Engineer: The target is the HIRAN domain-containing protein from Macrococcus bohemicus.
Target sequence: MEGNIVTYVAYTNKHSENFDASINEHAKTYKRKKYDGKSKKQILSLLEDYTKIYRYNAIRTIQVKFELEPENEYDENAVRVLFRKRVIGYVPKEHSKMVHDLIRDNKNVKGTLVFSDAYYMTLDDYEELIEEKGDYYHTELYICVE
Starting binder sequence: SKRKIIEIPIVFEDEETDEQEAHEITIEVEEEDANNVEVLKKKVKEGVRELKKEGKIKKGTKAVDIGPDFSFRIQQKLVEAVNEVLKE

A model of the two together, with the target as the first chain:
Amino acid sequence: MEGNIVTYVAYTNKHSENFDASINEHAKTYKRKKYDGKSKKQILSLLEDYTKIYRYNAIRTIQVKFELEPENEYDENAVRVLFRKRVIGYVPKEHSKMVHDLIRDNKNVKGTLVFSDAYYMTLDDYEELIEEKGDYYHTELYICVE
Amino acid sequence: SKRKIIEIPIVFEDEETDEQEAHEITIEVEEEDANNVEVLKKKVKEGVRELKKEGKIKKGTKAVDIGPDFSFRIQQKLVEAVNEVLKE
């Protein structure tokens, strides 16, 4: 049964240069401020309740495309996920065959991406504010066929 | 019923240069219509026609994104509606 898929983008950590570039372009186009323009004081207040405050948090976009990758060594049904024309990862293996077959059959497969940046602010061991880059991006990927 | 004013950024992409630019439209809807796809399409089309009349949308561009508080299906349908207007 073909329907809507709610999933994530796999292997984003291996595409961080691309993802960062697309995030920076998105933020420039939308004139989004890092941390929503919050001051250090406001961020410190938030860190009383949260461990990490992401530079861009839960951003939605439909600038998502899919490409087949039949030469993939690990999965001949691999489907690349592109955000603003850059590969940022893959459709997870549990969904890859179904999405692959839909694209192969020339169905209109659309995606919506919700992401948070890998950069965040947190407190170090001395309770001083620092900025770090995490190992991966939090993503939600909504896939639908029209 | 109460009316709601929604500011909607729409991202346009120049098909030759790939440059993107956001422009905002403002629509007014009844609260019960805030998730009504057909009402939203009509209001968004009207707003985009105004942007065209004001000369704010270059020829040879397409809509590639729309934000921010719509469900993903509504976002997709609204972008399609904008592109219908751009082809007029």
All structures and outcomes here are computed: a structure model's own score, not a laboratory measurement, decides whether an edit counts as better, worse or level.

The first mutant carries Gln20→His, Phe72→Leu and Arg73→His. In the binder's strand 2, Gln20 hydrogen-bonds to the target's Gln63 and Arg84. In helix 2, Phe72 packs against the target's Thr112 and Tyr142, and Arg73 hydrogen-bonds to its Asn4. Is this set favourable or unfavourable for binding?

Analyst: Unfavourable, by a large predicted margin, so the parent sequence stands. The model no longer places the binder with confidence, so no new contacts can be read. Perhaps His20 cannot serve both polar partners as the flexible Gln20 does, but three edits arrive together and none can be singled out.

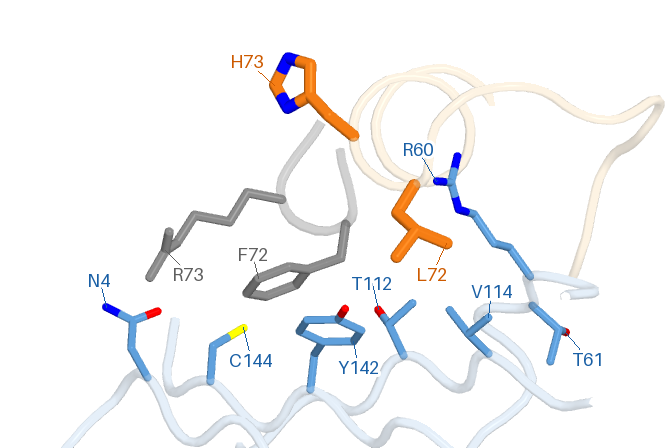
Binder edits Phe72→Leu and Arg73→His near target residues Asn4, Thr112 and Tyr142, with the old side chains gray, the new ones orange and the target's residues blue. These views use one predicted model apiece and draw its polar contacts as dashes; the discussion ignores those that don't recur across predictions.

Engineer: Next, Val11→Trp with Phe72→Glu. Val11, in strand 1, packs on the target's Thr29 and Tyr30; Phe72 is the helix 2 residue against Thr112 and Tyr142. Where does this mutant stand relative to the parent sequence?

Analyst: Far behind it in the predictions. The binding pose is again too uncertain to give contacts. Glu72 puts a negative charge where a nonpolar side chain was packing, which may hurt, though the much bulkier Trp11 could be equally to blame.

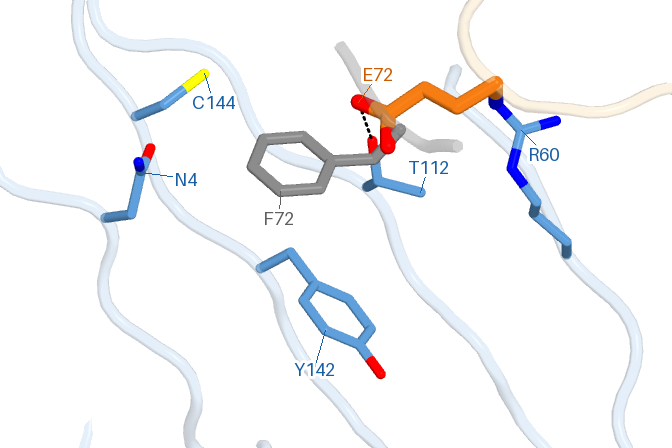
The binder edit Phe72→Glu beside target residues Asn4, Thr112 and Tyr142.

Engineer: Now Phe72→Leu with Gln75→Lys. Phe72 has the same contacts as before, and Gln75, one helical turn or so along, packs on the target's Ile62. What's the binding verdict?

Analyst: Unfavourable: much weaker predicted binding, and the parent sequence is kept. No dependable contacts survive in the model. Lys75 would set a full charge against nonpolar Ile62, a plausible cost, but the pair leaves each edit's share unknown.

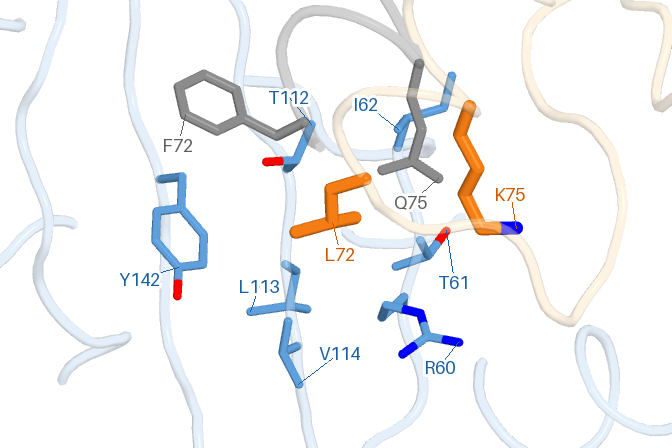
Binder edits Phe72→Leu and Gln75→Lys near target residues Ile62, Thr112 and Tyr142.

Engineer: Consider Glu13→Gln with Gln75→Asp. Glu13, in strand 1, forms a salt bridge with the target's Lys85, while Gln75 lies on Ile62. Favourable or unfavourable?

Analyst: Unfavourable, again by a wide predicted margin. The model cannot settle on a pose. Gln13 is neutral and cannot pair its charge with Lys85, which may contribute; Asp75 changes at the same time, so the cause stays open.

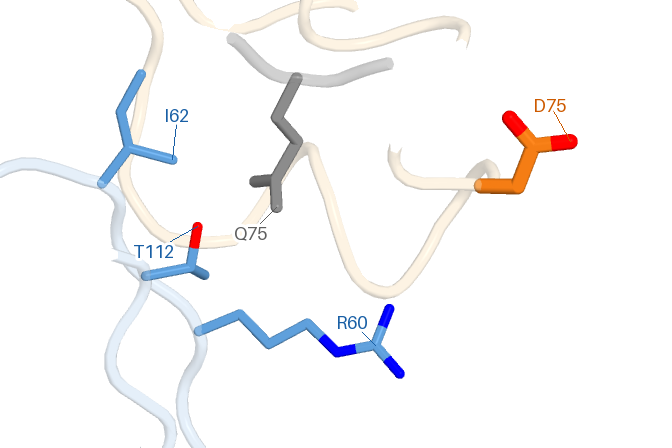
The binder edit Gln75→Asp, laid onto the earlier design's pose, near target residues Arg60, Ile62 and Thr112.

Engineer: The next mutant has Phe72→Tyr and Gln76→His, both in helix 2. Phe72 packs on Thr112 and Tyr142. Gln76 packs on the target's Ile62 and Lys110, and its side chain hydrogen-bonds to the backbone of Gly111. Where does it stand?

Analyst: Ahead of the parent sequence, so it is predicted to bind better and becomes the new parent. Tyr72 keeps the old packing and adds a hydrogen bond to the target's Asn4. His76 keeps all of Gln76's contacts and adds a hydrogen bond to Thr112. The extra polar contacts may explain the gain, though the two edits are not separated.

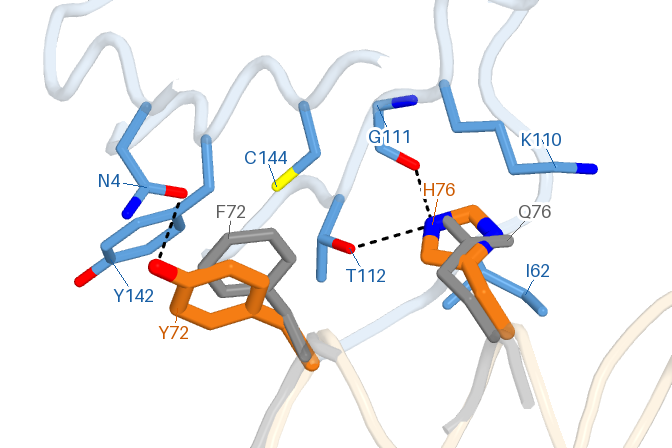
Binder edits Phe72→Tyr and Gln76→His near target residues Asn4, Lys110, Gly111, Thr112 and Tyr142.

Engineer: A single edit now: Asp65→Ala, in strand 3. Asp65 hydrogen-bonds to the target's Tyr30 and Thr61 and to the backbone of Ile62, and it packs on Thr61 and Gln63. What's the verdict?

Analyst: Unfavourable: predicted binding is far weaker, and the parent sequence remains. The model loses its confident pose. With only one edit, the loss belongs to Asp65, probably because alanine's small nonpolar side chain can make none of those hydrogen bonds.

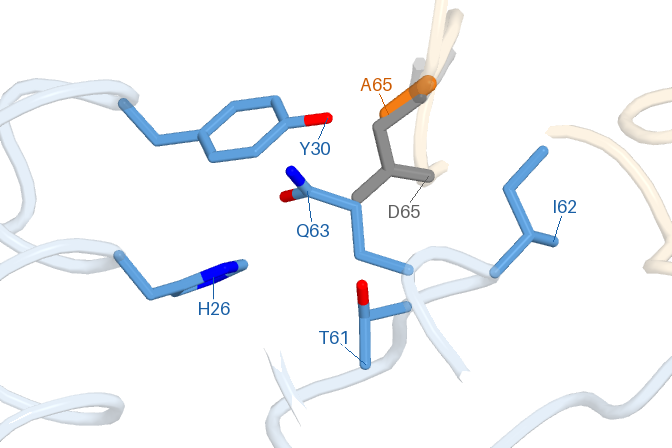
The binder edit Asp65→Ala near target residues Tyr30, Thr61, Ile62 and Gln63.

Engineer: Then Asp18→Tyr, Gln75→Asp and His76→Thr. Asp18, in strand 2, forms a salt bridge with the target's Lys85. Gln75 now packs on Arg60 as well as Ile62, and His76 has the contacts you just described. Favourable or unfavourable?

Analyst: Unfavourable by a large predicted margin. No reliable new contacts can be given. Tyr18 lacks the negative charge that pairs with Lys85, one possible reason among three simultaneous edits.

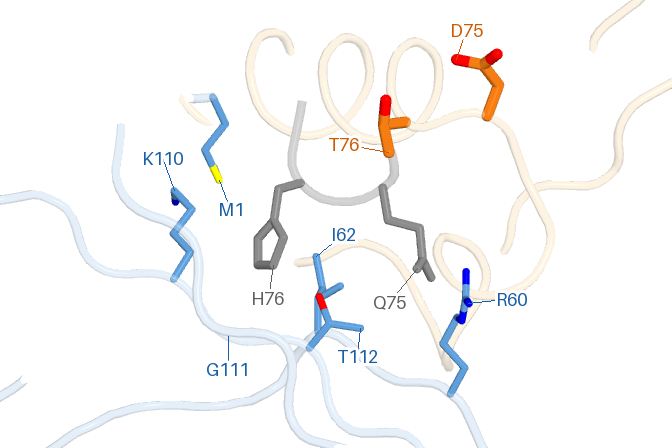
Binder edits Gln75→Asp and His76→Thr, laid onto the earlier design's pose, near target residues Arg60, Ile62, Lys110, Gly111 and Thr112.

Engineer: Arg73→Leu comes alone. Arg73 hydrogen-bonds to the target's Asn4 from helix 2. Where does this mutant stand relative to the parent sequence?

Analyst: About level in the predictions, so it is not carried forward. Leu73 gives up the hydrogen bond and packs on the target's Met1 and Cys144 instead. Nonpolar packing seems to make up for the lost polar contact.

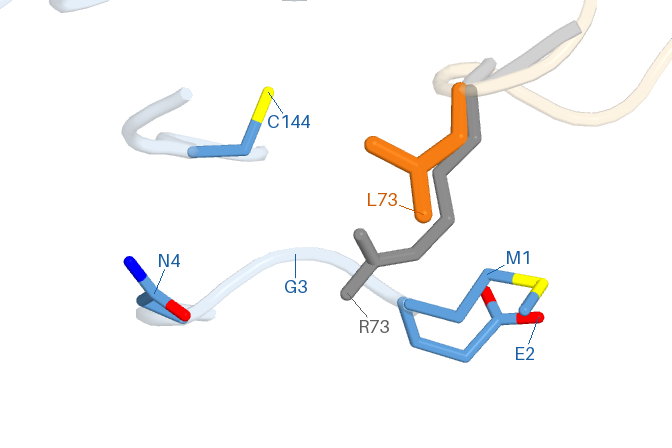
The binder edit Arg73→Leu near target residues Met1, Asn4 and Cys144.

Engineer: Here is Gln75→Asp by itself, replacing the side chain that packs on Arg60 and Ile62. What's the binding verdict?

Analyst: Unfavourable: much weaker predicted binding, with the parent sequence unchanged. The pose is lost, and this time the effect is isolated. Asp75 is shorter and charged, so it is probably a poor packing partner for Ile62, even with the positive Arg60 close by.

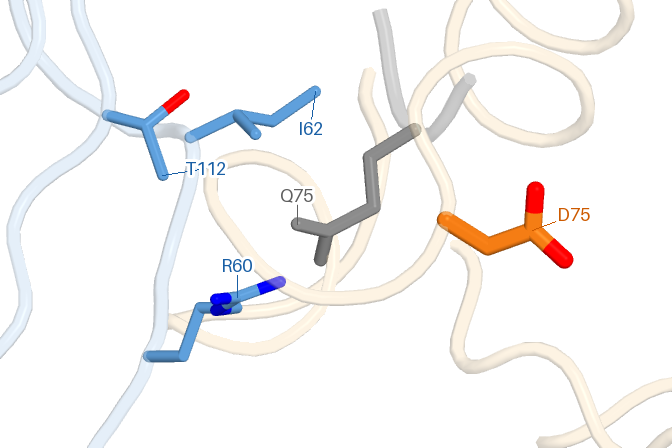
The binder edit Gln75→Asp, laid onto the earlier design's pose, near target residues Arg60, Ile62 and Thr112.

Engineer: Three edits together: Pro68→Phe, Gln75→Leu and Val79→Asn. Pro68, in a loop, packs on the target's Arg60. Gln75 packs on Arg60 and Ile62, and Val79, further along helix 2, packs on Ile62. Favourable or unfavourable?

Analyst: Favourable, as predicted, and this mutant becomes the parent sequence. Leu75 and Asn79 both pack on Ile62, while Phe68 has no lasting contact with the target. The binder's loop residue Asp69, itself unedited, gains a salt bridge with Arg60. Nonpolar Leu75 against Ile62 and the new charge pair may both help, but no single edit earns the credit.

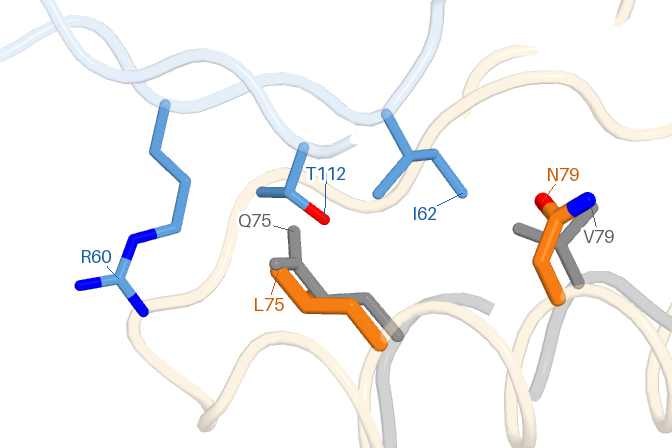
Binder edits Gln75→Leu and Val79→Asn near target residues Arg60, Ile62 and Thr112.

Engineer: Next, Asp65→Thr with Arg73→Tyr. Asp65 still hydrogen-bonds to Tyr30, Thr61 and the backbone of Ile62; Arg73 hydrogen-bonds to Asn4. Where does the mutant stand?

Analyst: Far behind the parent sequence, according to the model, which finds no trustworthy pose. Thr65 is polar but uncharged, and may not replace aspartate's set of hydrogen bonds. Tyr73 could also play a part.

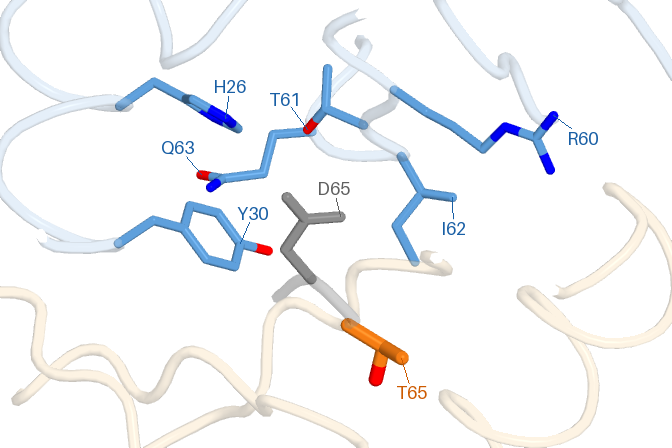
The binder edit Asp65→Thr, laid onto the earlier design's pose, near target residues Tyr30, Thr61, Ile62 and Gln63.

Engineer: Glu80→Arg, alone. Glu80 sits in helix 2 with its negative charge close to another, the target's Glu146. What's the verdict?

Analyst: Indifferent: no real change is predicted, and the parent sequence stays. Arg80 turns the like-charge contact into a salt bridge with Glu146. That looks better on paper, and the contacts do not explain why the prediction fails to rise.

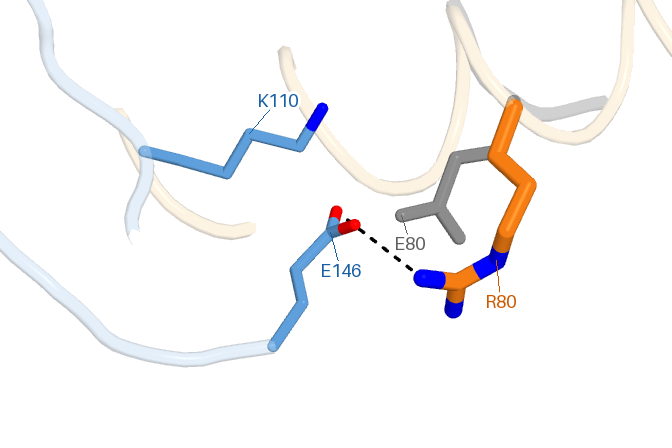
The binder edit Glu80→Arg near target residues Lys110 and Glu146.

Engineer: Tyr72→Pro, near the start of helix 2. In the current parent, Tyr72 packs on Thr112 and Tyr142, and its hydrogen bond to Asn4 is no longer present. Favourable or unfavourable?

Analyst: Favourable in the predictions, and it is carried forward as the parent sequence. Pro72 packs on the same two residues, so the contacts do not account for the gain. One possibility is that rigid proline suits the beginning of a helix.

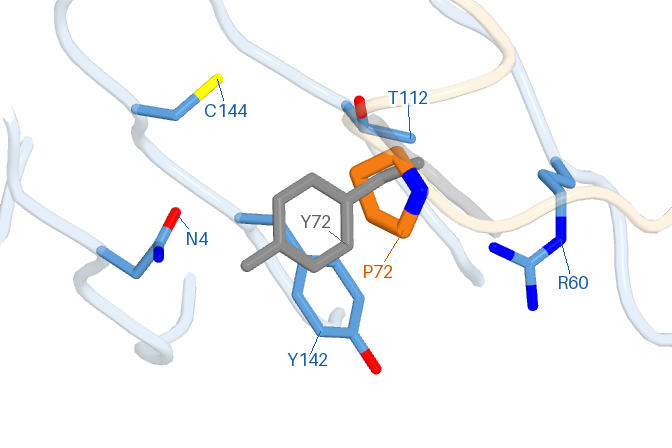
The binder edit Tyr72→Pro near target residues Thr112 and Tyr142.

Engineer: Pro9→Phe, in strand 1. Pro9 packs on the target's Tyr30. Where does this mutant stand relative to the parent sequence?

Analyst: Roughly level, by prediction, so the parent is retained. Phe9 still packs on Tyr30, and the backbone of the binder's Phe70 gains a hydrogen bond to Arg60. Both side chains are nonpolar, which may be why the swap matters so little.

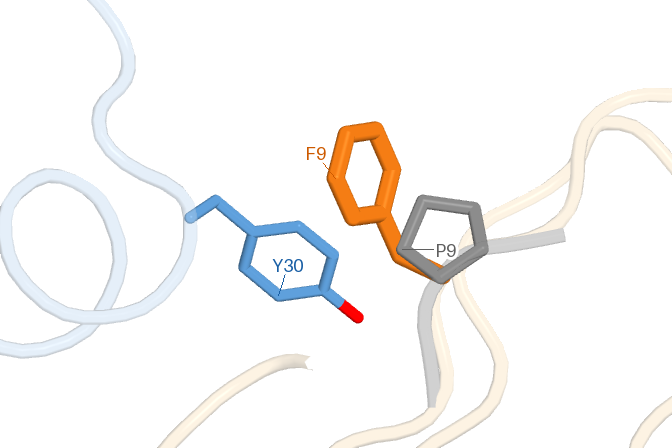
The binder edit Pro9→Phe near target residue Tyr30.

Engineer: Now Asp65→Gly with Gly67→Trp. Asp65 has its usual hydrogen bonds, and Gly67, in the following loop, makes only slight contact with Tyr30. What's the binding verdict?

Analyst: Unfavourable: far weaker predicted binding, with no dependable pose. Gly65 has no side chain to offer the target's polar groups, a likely cost, though bulky Trp67 may add to it.

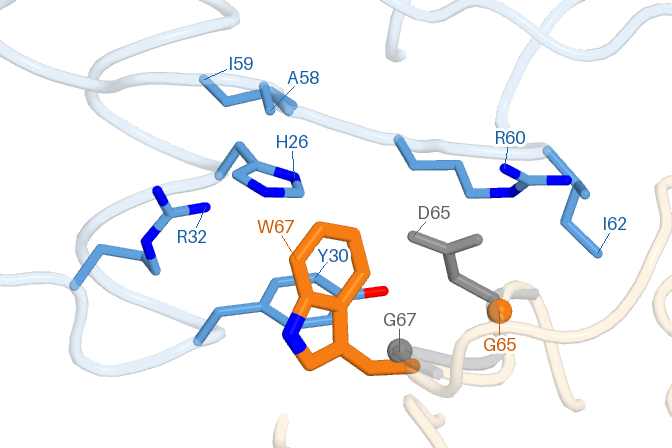
Binder edits Asp65→Gly and Gly67→Trp near target residues Tyr30, Arg60 and Ile62.

Engineer: Glu80→Arg returns on the current parent. Here Glu80 forms a salt bridge with the target's Lys110 while still lying near Glu146. Favourable or unfavourable?

Analyst: Neither; it again looks neutral in the predictions, and the parent sequence stays. Arg80 pairs with Glu146, and the salt bridge to Lys110 is gone. One charge pair replaces another, which may be why little changes.

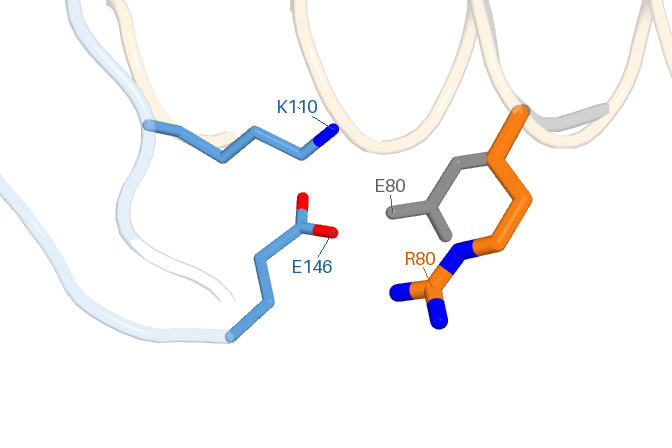
The binder edit Glu80→Arg on the later design, near target residues Lys110 and Glu146.

Engineer: Then Asp65→Glu, Ile66→Val and Pro72→Lys. Asp65 holds its hydrogen bonds, its strand 3 neighbour Ile66 only grazes Tyr30, and Pro72 packs on Thr112 and Tyr142. Where does the mutant stand?

Analyst: Far behind the parent sequence in predicted binding, with no pose to trust. Glu65 keeps the negative charge but is longer, so it may not fit the same site. Lys72 also brings a charge to a packing position, and the edits are not separated.

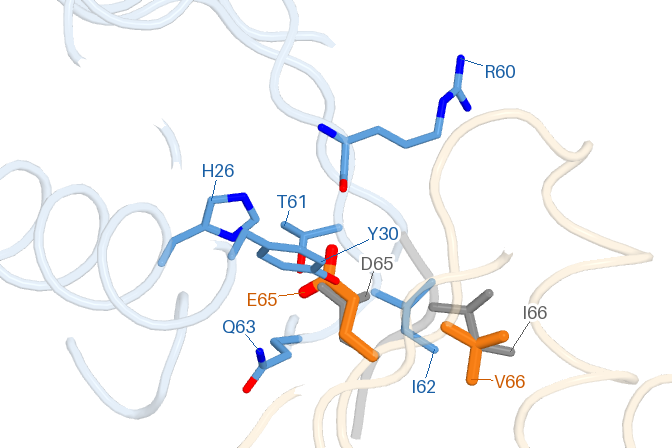
Binder edits Asp65→Glu and Ile66→Val, laid onto the earlier design's pose, near target residues Tyr30, Thr61, Ile62 and Gln63.

Engineer: Val64→Phe, alone. Val64, in strand 3, packs on the target's Gln63. What's the verdict?

Analyst: Unfavourable: much weaker binding is predicted, and the parent sequence is kept. Phe64 has only faint contact with Ile62 and Gln63, although the backbone of the binder's Gly67 gains a hydrogen bond to Tyr30. The larger ring probably fits poorly where valine packed.

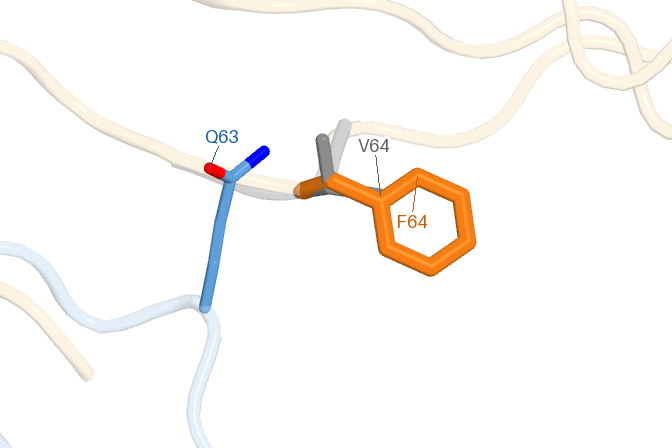
The binder edit Val64→Phe near target residue Gln63.

Engineer: Which design is best overall, then?

Analyst: The mutant that introduced Pro72, predicted to be far better than the starting binder. It differs from the start by Pro68→Phe, Phe72→Pro, Gln75→Leu, Gln76→His and Val79→Asn.
Final binder sequence: SKRKIIEIPIVFEDEETDEQEAHEITIEVEEEDANNVEVLKKKVKEGVRELKKEGKIKKGTKAVDIGFDFSPRILHKLNEAVNEVLKE

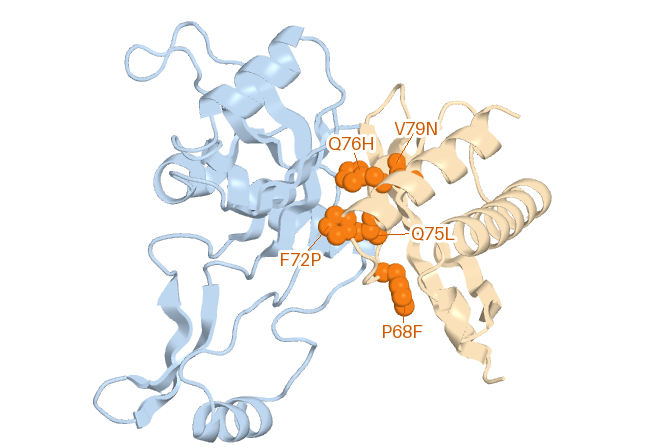
The whole final complex, with the target pale blue, the binder pale orange and the side chains that differ from the start shown as orange spheres.

Engineer: What does this target want from a binder?

Analyst: The predictions most clearly favor aspartate at 65, for its hydrogen bonds to Tyr30, Thr61 and the Ile62 backbone. Alanine alone is costly there, and threonine, glycine and glutamate appear only in mutants that fall far behind. Beside it, position 64 favors compact valine over phenylalanine.

In helix 2, position 75 faces Ile62 and should avoid aspartate. Leucine belongs to an improved trio, while lysine appears only in a failed pair. Position 72 favors proline over tyrosine against Thr112 and Tyr142; charged residues there are suspect but untested alone. Histidine at 76 is promising for its polar contacts with Gly111 and Thr112, and asparagine at 79 is at least compatible with a gain, though both arrive with other edits.

On the strands, it seems prudent to keep Glu13 and Asp18 opposite Lys85, Gln20 near Gln63 and Arg84, and Val11 on Thr29 and Tyr30. Their replacements fail only in combinations, so that advice is tentative. There is more freedom at 9, where proline and phenylalanine are level, at 73, where leucine matches arginine, and at 80, where either charge finds a partner.